Researcher: The target is an ASCH domain-containing protein, possibly one domain of it, and our nanobody covers a surface of helices and loops. Here are the sequences.

Target: MKALTVKQPWALAIILDGKDVENRSRPTKYRGQLYIHAGKGWAPEGSDTVFQLTGVHYSTGSLAHGMVIGTVDLIDCHHASECADWAETGSACSEWALADQWHWILTNPRALACPFPEKGKLGLWNLAEVP

Starting nanobody: QVQLVESGGGLVQAEGSLRLSCLVSGDSFDLLAIGWYRQAPGKQREFVARIIIFAGNQYADSVRGRFTISKDNSKKTLYLQMGSLQPEDTAVYYCRLDIEGTYWGQGTQVTVSS

This is the structural model for those sequences.
């Protein structure tokens, strides 16, 4: 199964807080189930963005790192320039979407029953399936 | 299958206290996140408090300092200790569990009179 390493707090926001777009500099043709791996990095704007959209506060000192925490379904991928709503509203397909990025569209977030430690890798990578 | 049963709601005077409980049935209490949401009449359901196994406890700004979330793994029970209650805290309080899906309880009514 494919996995994607995501900086905190974005990784938890995907699984718990309705973040349905992952912004990337590169596209993918992969579609299907995807492990979300919480990497060791921190996204500096992440806490404020999550708070503004959801009312949830995240702090850097309390977040899981180096862990597989959940799964999503990757159902679509498009560039912001091709986003249907961008030209009319100035907002993309989602409140989580950014300009000048590829929007990886995520659905069906599912937290793992037993999150587990794992080393992250760049881009999409292969993780041995957990039975 | 997972089931969530909330209890401990009721009518209380302003500045009073209540303790909510959420009993989790099944094998799922060893989990990523468990917490409380609430919905006042005519409003959207909103976040109140959550325990994340790797991230500690989170609170909405409106309840920080007044509410305390905790859990007892041996009893498979989540708690919300609510203090300094105000009429604005009046809502149905829902337990939410995130494990291989999202599960909601049926809710417990909290009514705070002035």
């Amino acid at each position: 199964m494919k996995a994607l390493t995501v900086k905190q707090p974005w990784a938890l926001a995907i699984i718990l807080d309705g973040k349905d777009v992952e912004n990337r500099s590169r596209p993918t043709k992969y579609r299907g189930q995807l492990y979300i791996h919480a990497g060791k990095g921190w996204a500096p704007e992440g806490s404020d963005t999550v708070f503004q959209l959801t009312g949830v506060h995240y702090s850097t000192g309390s977040l899981a790192h180096g862990m597989v925490i959940g799964t999503v379904d990757l159902i679509d991928c498009h560039h912001a320039s091709e986003c249907a709503d961008w030209a009319e509203t100035g907002s993309a397909c989602s409140e989580w979407a950014l300009a000048d990025q590829w929007h990886w569209i995520l659905t069906n977030p599912r937290a793992l029953a037993c999150p587990f430690p794992e080393k992250g890798k760049l881009g999409l990578w292969n993780l041995a399936e957990v039975p | 299958q997972v089931q969530l049963v909330e209890s401990g709601g009721g009518l209380v005077q302003a500045e009073g206290s209540l303790r909510l409980s959420c009993l989790v049935s099944g094998d799922s209490f060893d989990l990523l996140a468990i917490g409380w949401y609430r919905q006042a009449p005519g409003k959207q359901r909103e976040f109140v408090a959550r325990i994340i196994i790797f991230a500690g406890n989170q609170y909405a700004d409106s309840v920080r300092g007044r509410f305390t979330i905790s859990k007892d793994n041996s009893k498979k029970t989540l708690y919300l200790q609510m203090g300094s209650l105000q009429p604005e805290d009046t809502a149905v309080y829902y337990c939410r569990l995130d494990i291989e899906g999202t599960y909601w309880g049926q809710g417990t009514q909290v009514t705070v009179s002035s």

What is that surface like?

Modeller: It is largely hydrophobic, with polar groups among the nonpolar ones. The nanobody's CDRs gather around target L16, CDR3 meets target A111 and A113, and the framework reaches target F51, V56 and H57. Numbering runs sequentially along each chain, without an antibody scheme. All structures and binding effects here are computed, and however believable, none is measured.

Researcher: What does L32R/R50Q do to the nanobody?

Modeller: It is predicted to be severely damaging, and no reliable pose emerges. In CDR1, L32 rests against target L16 and A111. In CDR2, R50 lies against target L16, forms a salt bridge with D17 and hydrogen-bonds to Y58. Putting charge in a greasy spot or losing the salt bridge could each be responsible.

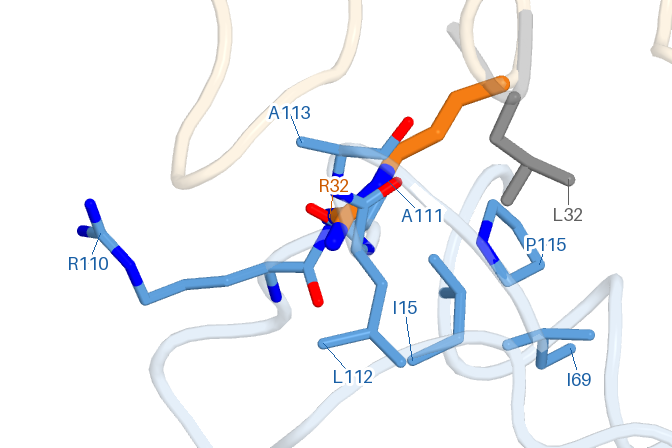
L32R overlaid on the earlier pose, with the old side chain gray, the new one orange and target residues, including I15, A111 and P115, blue. In every panel, a dashed line is a polar contact in that particular model; only those that persist from model to model count as bonds in the text.

Researcher: And R50L/I52Y/G101N?

Modeller: Predicted binding is greatly reduced, with no dependable placement. Leucine cannot reproduce R50's polar bonds, and tyrosine may crowd target L16, where I52 sits. G101 in CDR3 only grazes the target. Their effects cannot be separated.

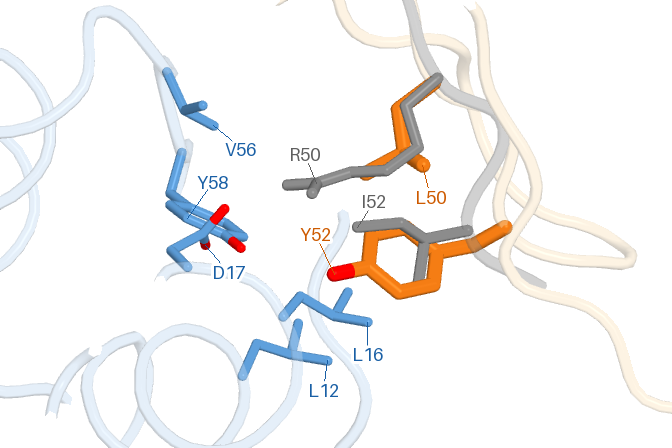
R50L and I52Y overlaid on the earlier pose, near target L12, L16, D17 and Y58.

Researcher: What about R50Y alone?

Modeller: Computed binding goes down sharply, and the pose is again uncertain. This isolates position 50. Tyrosine can pack and hydrogen-bond but has no positive charge, so arginine's pairing with target D17 probably matters.

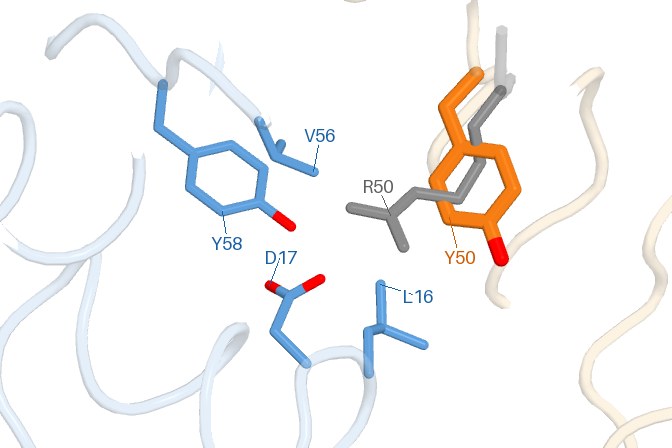
R50Y beside target L16, D17, V56 and Y58.

Researcher: How does D98K/I99Y/G101V fare in CDR3?

Modeller: The modelled interaction gets much weaker, so the starting design remains the incumbent, our best so far. D98 lies against target L16, and I99 against A113. Without a trustworthy new pose, the contacts cannot explain the drop.

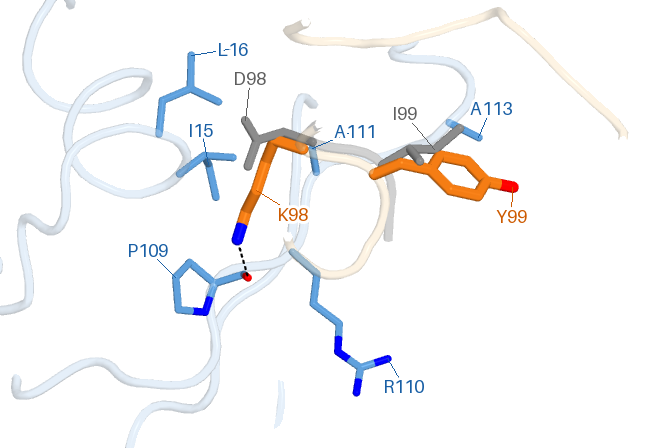
D98K and I99Y near target L16, R110, A111 and A113.

Researcher: And I99Y/E100G?

Modeller: Predicted binding is improved, making this the incumbent. Y99 keeps the contact with target A113. G100 gives up glutamate's packing there but retains the backbone bond to target A111 and adds one to R110. Binder G101 also bonds to A111, while F54 loses target P115. Glycine's flexibility may help the backbones meet, though either replacement could be responsible.

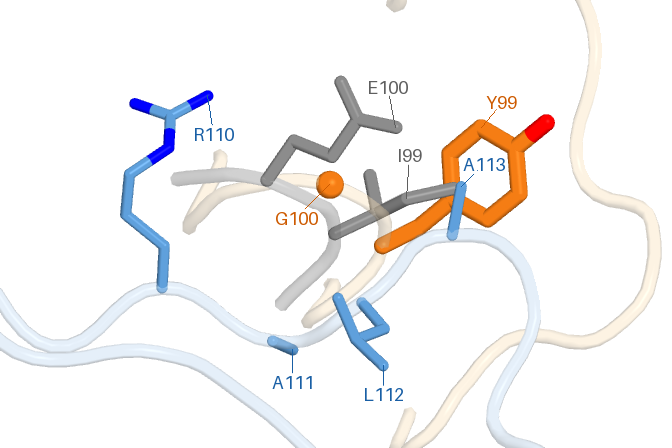
I99Y and E100G alongside target R110, A111 and A113.

Researcher: What happens with F29Y/R50K/G101T?

Modeller: Computed binding falls steeply, leaving no credible pose. Lysine keeps the charge but may not bridge target D17 and Y58 as arginine's broad guanidinium group does. Threonine could also disturb G101's backbone bond to target A111. F29 has no persistent contact to lose.

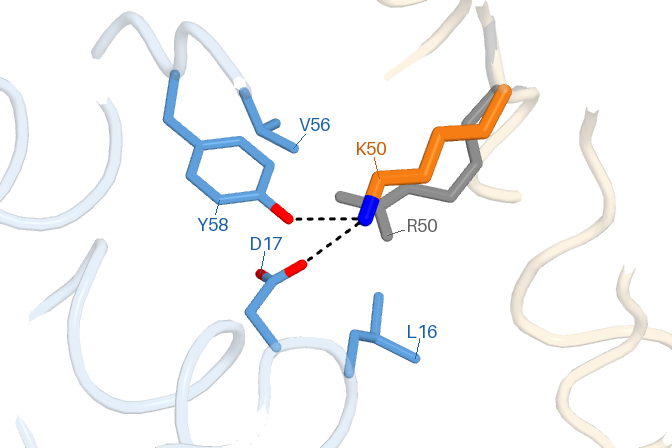
R50K near target L16, D17 and Y58.

Researcher: What does D98W do?

Modeller: It is predicted to be advantageous and is carried forward. Like aspartate, tryptophan rests on target L16, but it also hydrogen-bonds to that residue's backbone. A large ring probably suits a leucine neighbour better than a charge does. Binder I52 gains target L12, while R96, G100 and G101 lose their bonds to the target backbone at L16, R110 and A111, respectively.

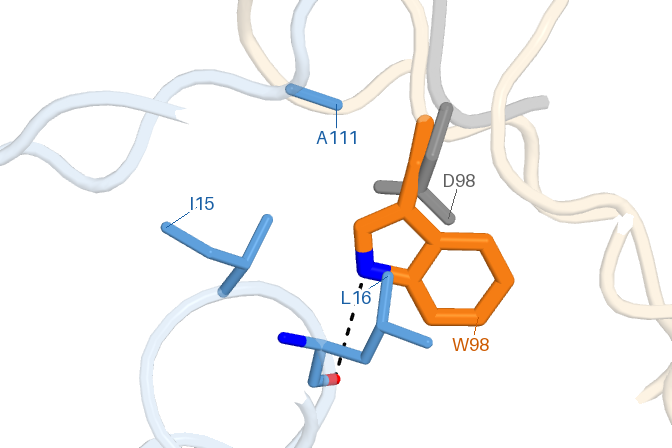
D98W beside target I15, L16 and A111.

Researcher: And L31V/I52V/I53K?

Modeller: The modelled interaction gets stronger, giving a new incumbent. V31 loses a faint touch on target A113, and V52 keeps target L12 and L16. K53 hydrogen-bonds to the backbone of target A113, where isoleucine had no lasting contact, and binder F54 gains a backbone bond to target A64. These bonds may explain the gain, but no replacement is isolated.

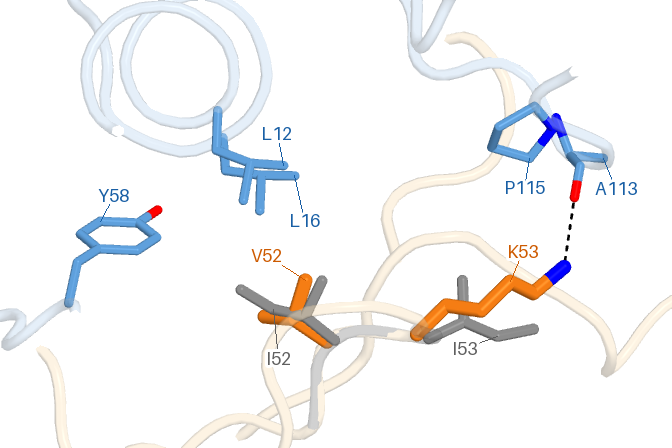
I52V and I53K with target L12, L16 and A113.

Researcher: How about L32S/A33G/F54Y?

Modeller: Predicted binding is heavily reduced. S32 bonds to the backbone of target L112, but positions 32 and 33 both stop packing against target L16. Y54 trades target M67 for L12 and I69, while binder V52 loses L12. Uncovering L16 is a plausible cause.

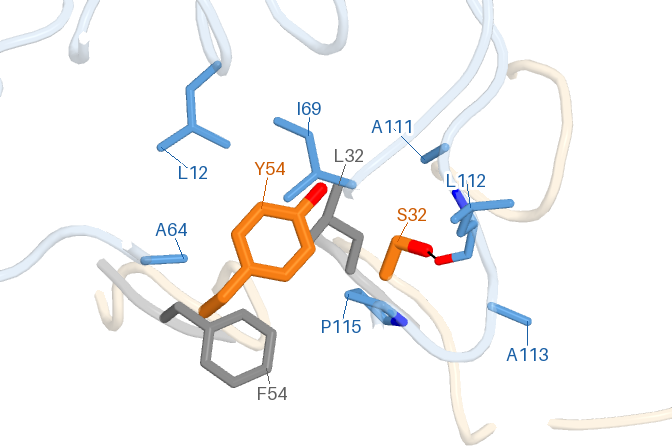
L32S and F54Y among target L12, A64, I69, L112 and P115.

Researcher: What of A55L/G56A/N57D in CDR2?

Modeller: Computed binding goes up, and this becomes the incumbent. A55 touches target L63 and has a backbone bond to S62, whereas leucine nestles against L12, Y58, S62 and L63. Binder A56 only brushes the target, and D57 makes no stable contact. The broader hydrophobic packing may outweigh the lost bond, along with V52's loss of target L12 and F54's lost bond to A64.

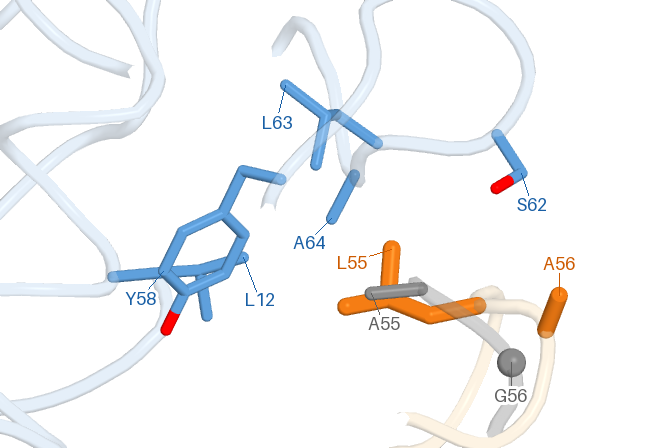
A55L and G56A near target L12, Y58, S62 and L63.

Researcher: And R50F/L55I/G100T?

Modeller: The design is predicted to be highly damaging and has no convincing pose. Losing R50's polar bonds is the likeliest cause, given R50Y, although the branched side chains at 55 and 100 may contribute.

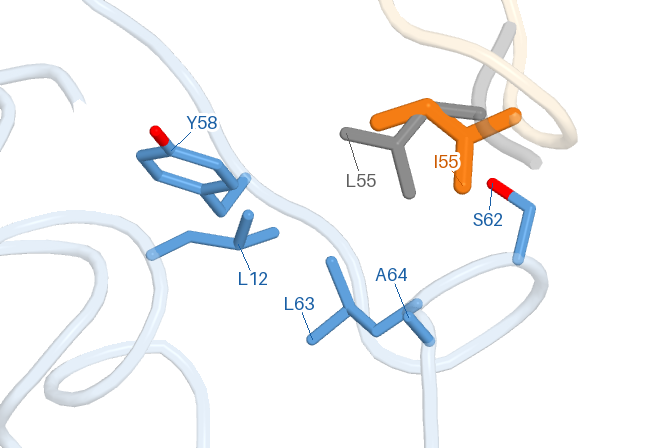
L55I overlaid on the earlier pose, near target L12, Y58 and L63.

Researcher: What does F54G/G101P/T102S do?

Modeller: Predicted binding is essentially unchanged, so the incumbent stays. The ring's packing on target A64, M67 and P115 disappears, as does W98's hydrogen bond. P101 now leans on target R110 and Y99 regains A113, while S102 stays clear. Either these gains compensate or F54 contributes less than its contacts suggest.

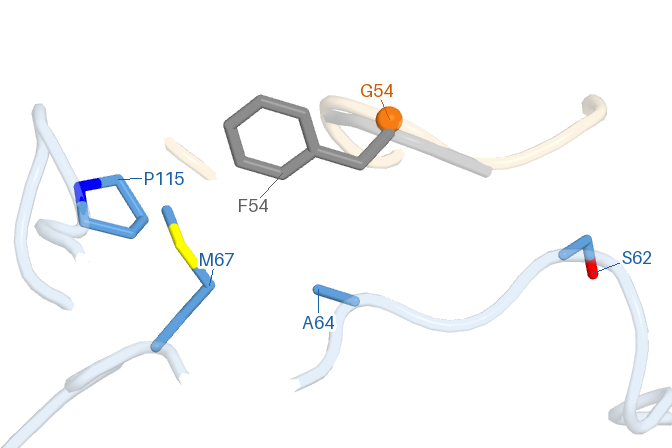
F54G with target S62, A64, M67 and P115.

Researcher: And G100E?

Modeller: It is predicted to be tolerated, without displacing the incumbent. Glutamate keeps the backbone bond to target A111 and adds a salt bridge with R110. Exposed salt bridges often barely repay the cost of shedding water, which may apply here.

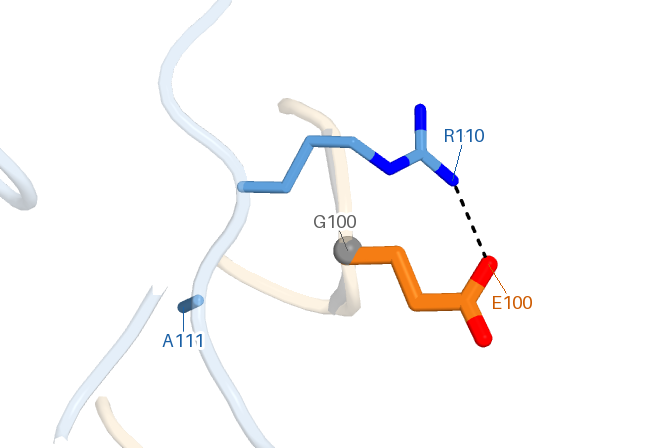
G100E beside target R110 and A111.

Researcher: What about L32V?

Modeller: The modelled interaction gets weaker. Leucine sits snugly against target L16, A111 and P115, whereas valine only skims them. The shorter side chain seems to leave this hydrophobic hollow underfilled.

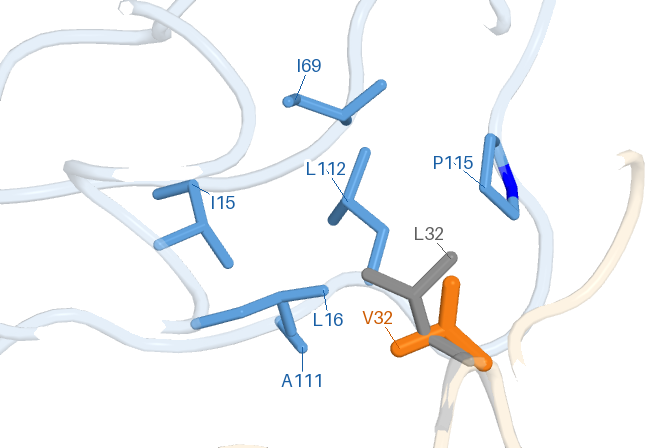
L32V facing target L16, A111 and P115.

Researcher: And L32W/K53Y/R96V?

Modeller: Computed binding goes down. W32 extends its packing to target L12, I15 and I69 and bonds to the L112 backbone. However, Y53 loses lysine's bond to target A113, V96 loses a light touch on L16, and W98 loses its hydrogen bond. Those losses may outweigh the packing, or tryptophan may be too bulky.

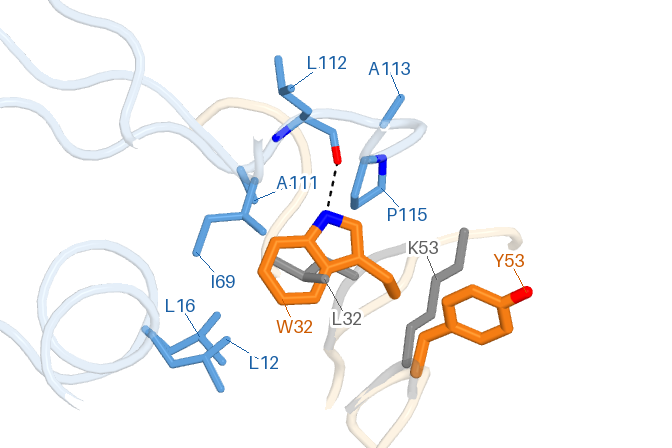
L32W and K53Y among target L12, L16, I69, L112 and A113.

Researcher: How does L32I/L55A/G100E fare?

Modeller: Predicted binding is reduced. I32 holds target A111 but loses L16 and P115, and A55 merely grazes S62 and L63. E100 pairs with target R110. Since G100E alone is neutral, the thinner hydrophobic packing is the likely cause.

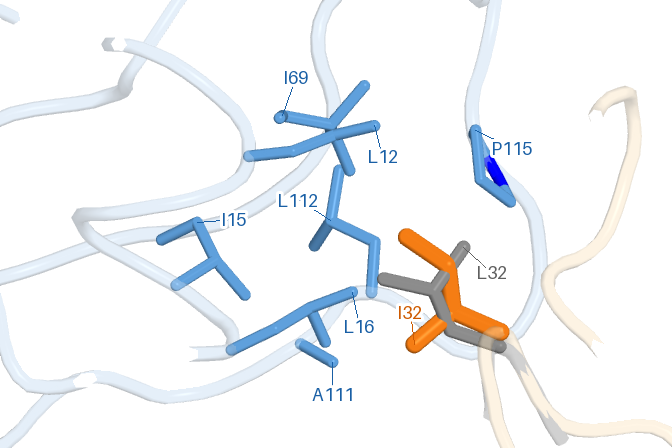
L32I near target L16, A111 and P115.

Researcher: And L55E/Y59R/G100I?

Modeller: This is predicted to be damaging. E55 keeps target L12 and hydrogen-bonds to S62 and the A64 backbone, but loses Y58 and L63. Binder R59, like tyrosine, scarcely reaches target H57. I100 keeps the backbone bond to target A111, and Y99 regains A113. A charge at 55 may be a poor exchange for leucine's packing.

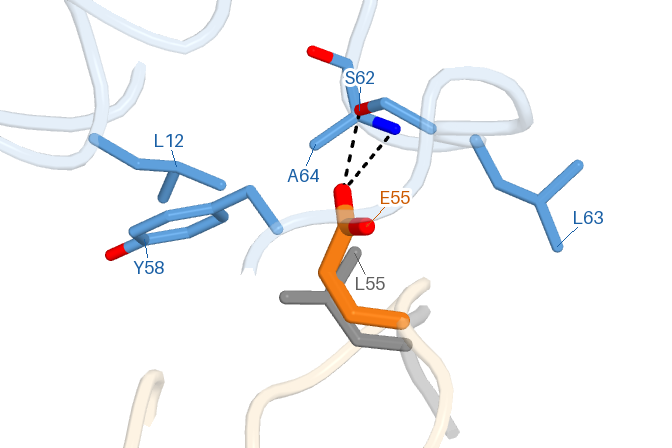
L55E among target L12, Y58, S62, L63 and A64.

Researcher: Which design is best overall?

Modeller: The one combining I99Y/E100G, D98W, L31V/I52V/I53K and A55L/G56A/N57D. Its predicted binding is greatly improved over the start, and its interface is confidently modelled.

Final nanobody: QVQLVESGGGLVQAEGSLRLSCLVSGDSFDVLAIGWYRQAPGKQREFVARIVKFLADQYADSVRGRFTISKDNSKKTLYLQMGSLQPEDTAVYYCRLWYGGTYWGQGTQVTVSS

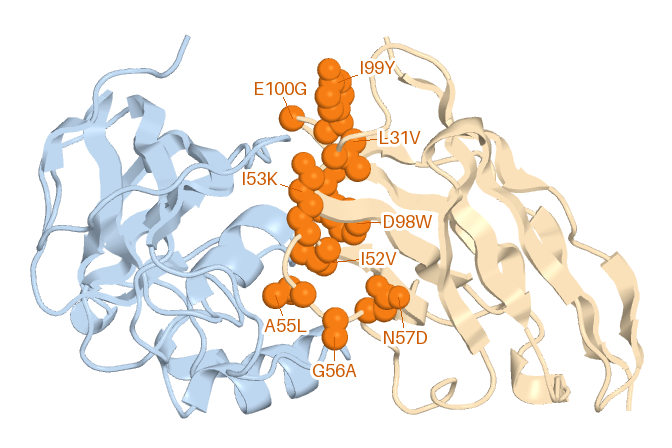
The final complex, with the target pale blue, the binder pale orange and side chains that differ from the start as orange spheres.

Researcher: So what does this target want from a binder?

Modeller: The predictions favor hydrophobic cover around target L16, from binder L32, A33, V52 and W98, with R50 pairing with target D17 and bonding to Y58. Single replacements directly support leucine at 32, arginine at 50 and tryptophan at 98.

Grouped replacements suggest leucine at 55, against target L12, Y58 and L63, and a hydrogen-bond donor such as lysine at 53, for the A113 backbone. Position 100 meets target A111 through its backbone and accepts glycine or glutamate, while the ring at 54 may be dispensable. Framework F47 and D61, with CDR2's Q58, contact target V56, F51 and H57, but remain untested.

The predictions argue against replacing R50, shortening L32 and, less firmly, putting a small or charged residue at 55. An added salt bridge or hydrogen bond does not by itself ensure better predicted binding.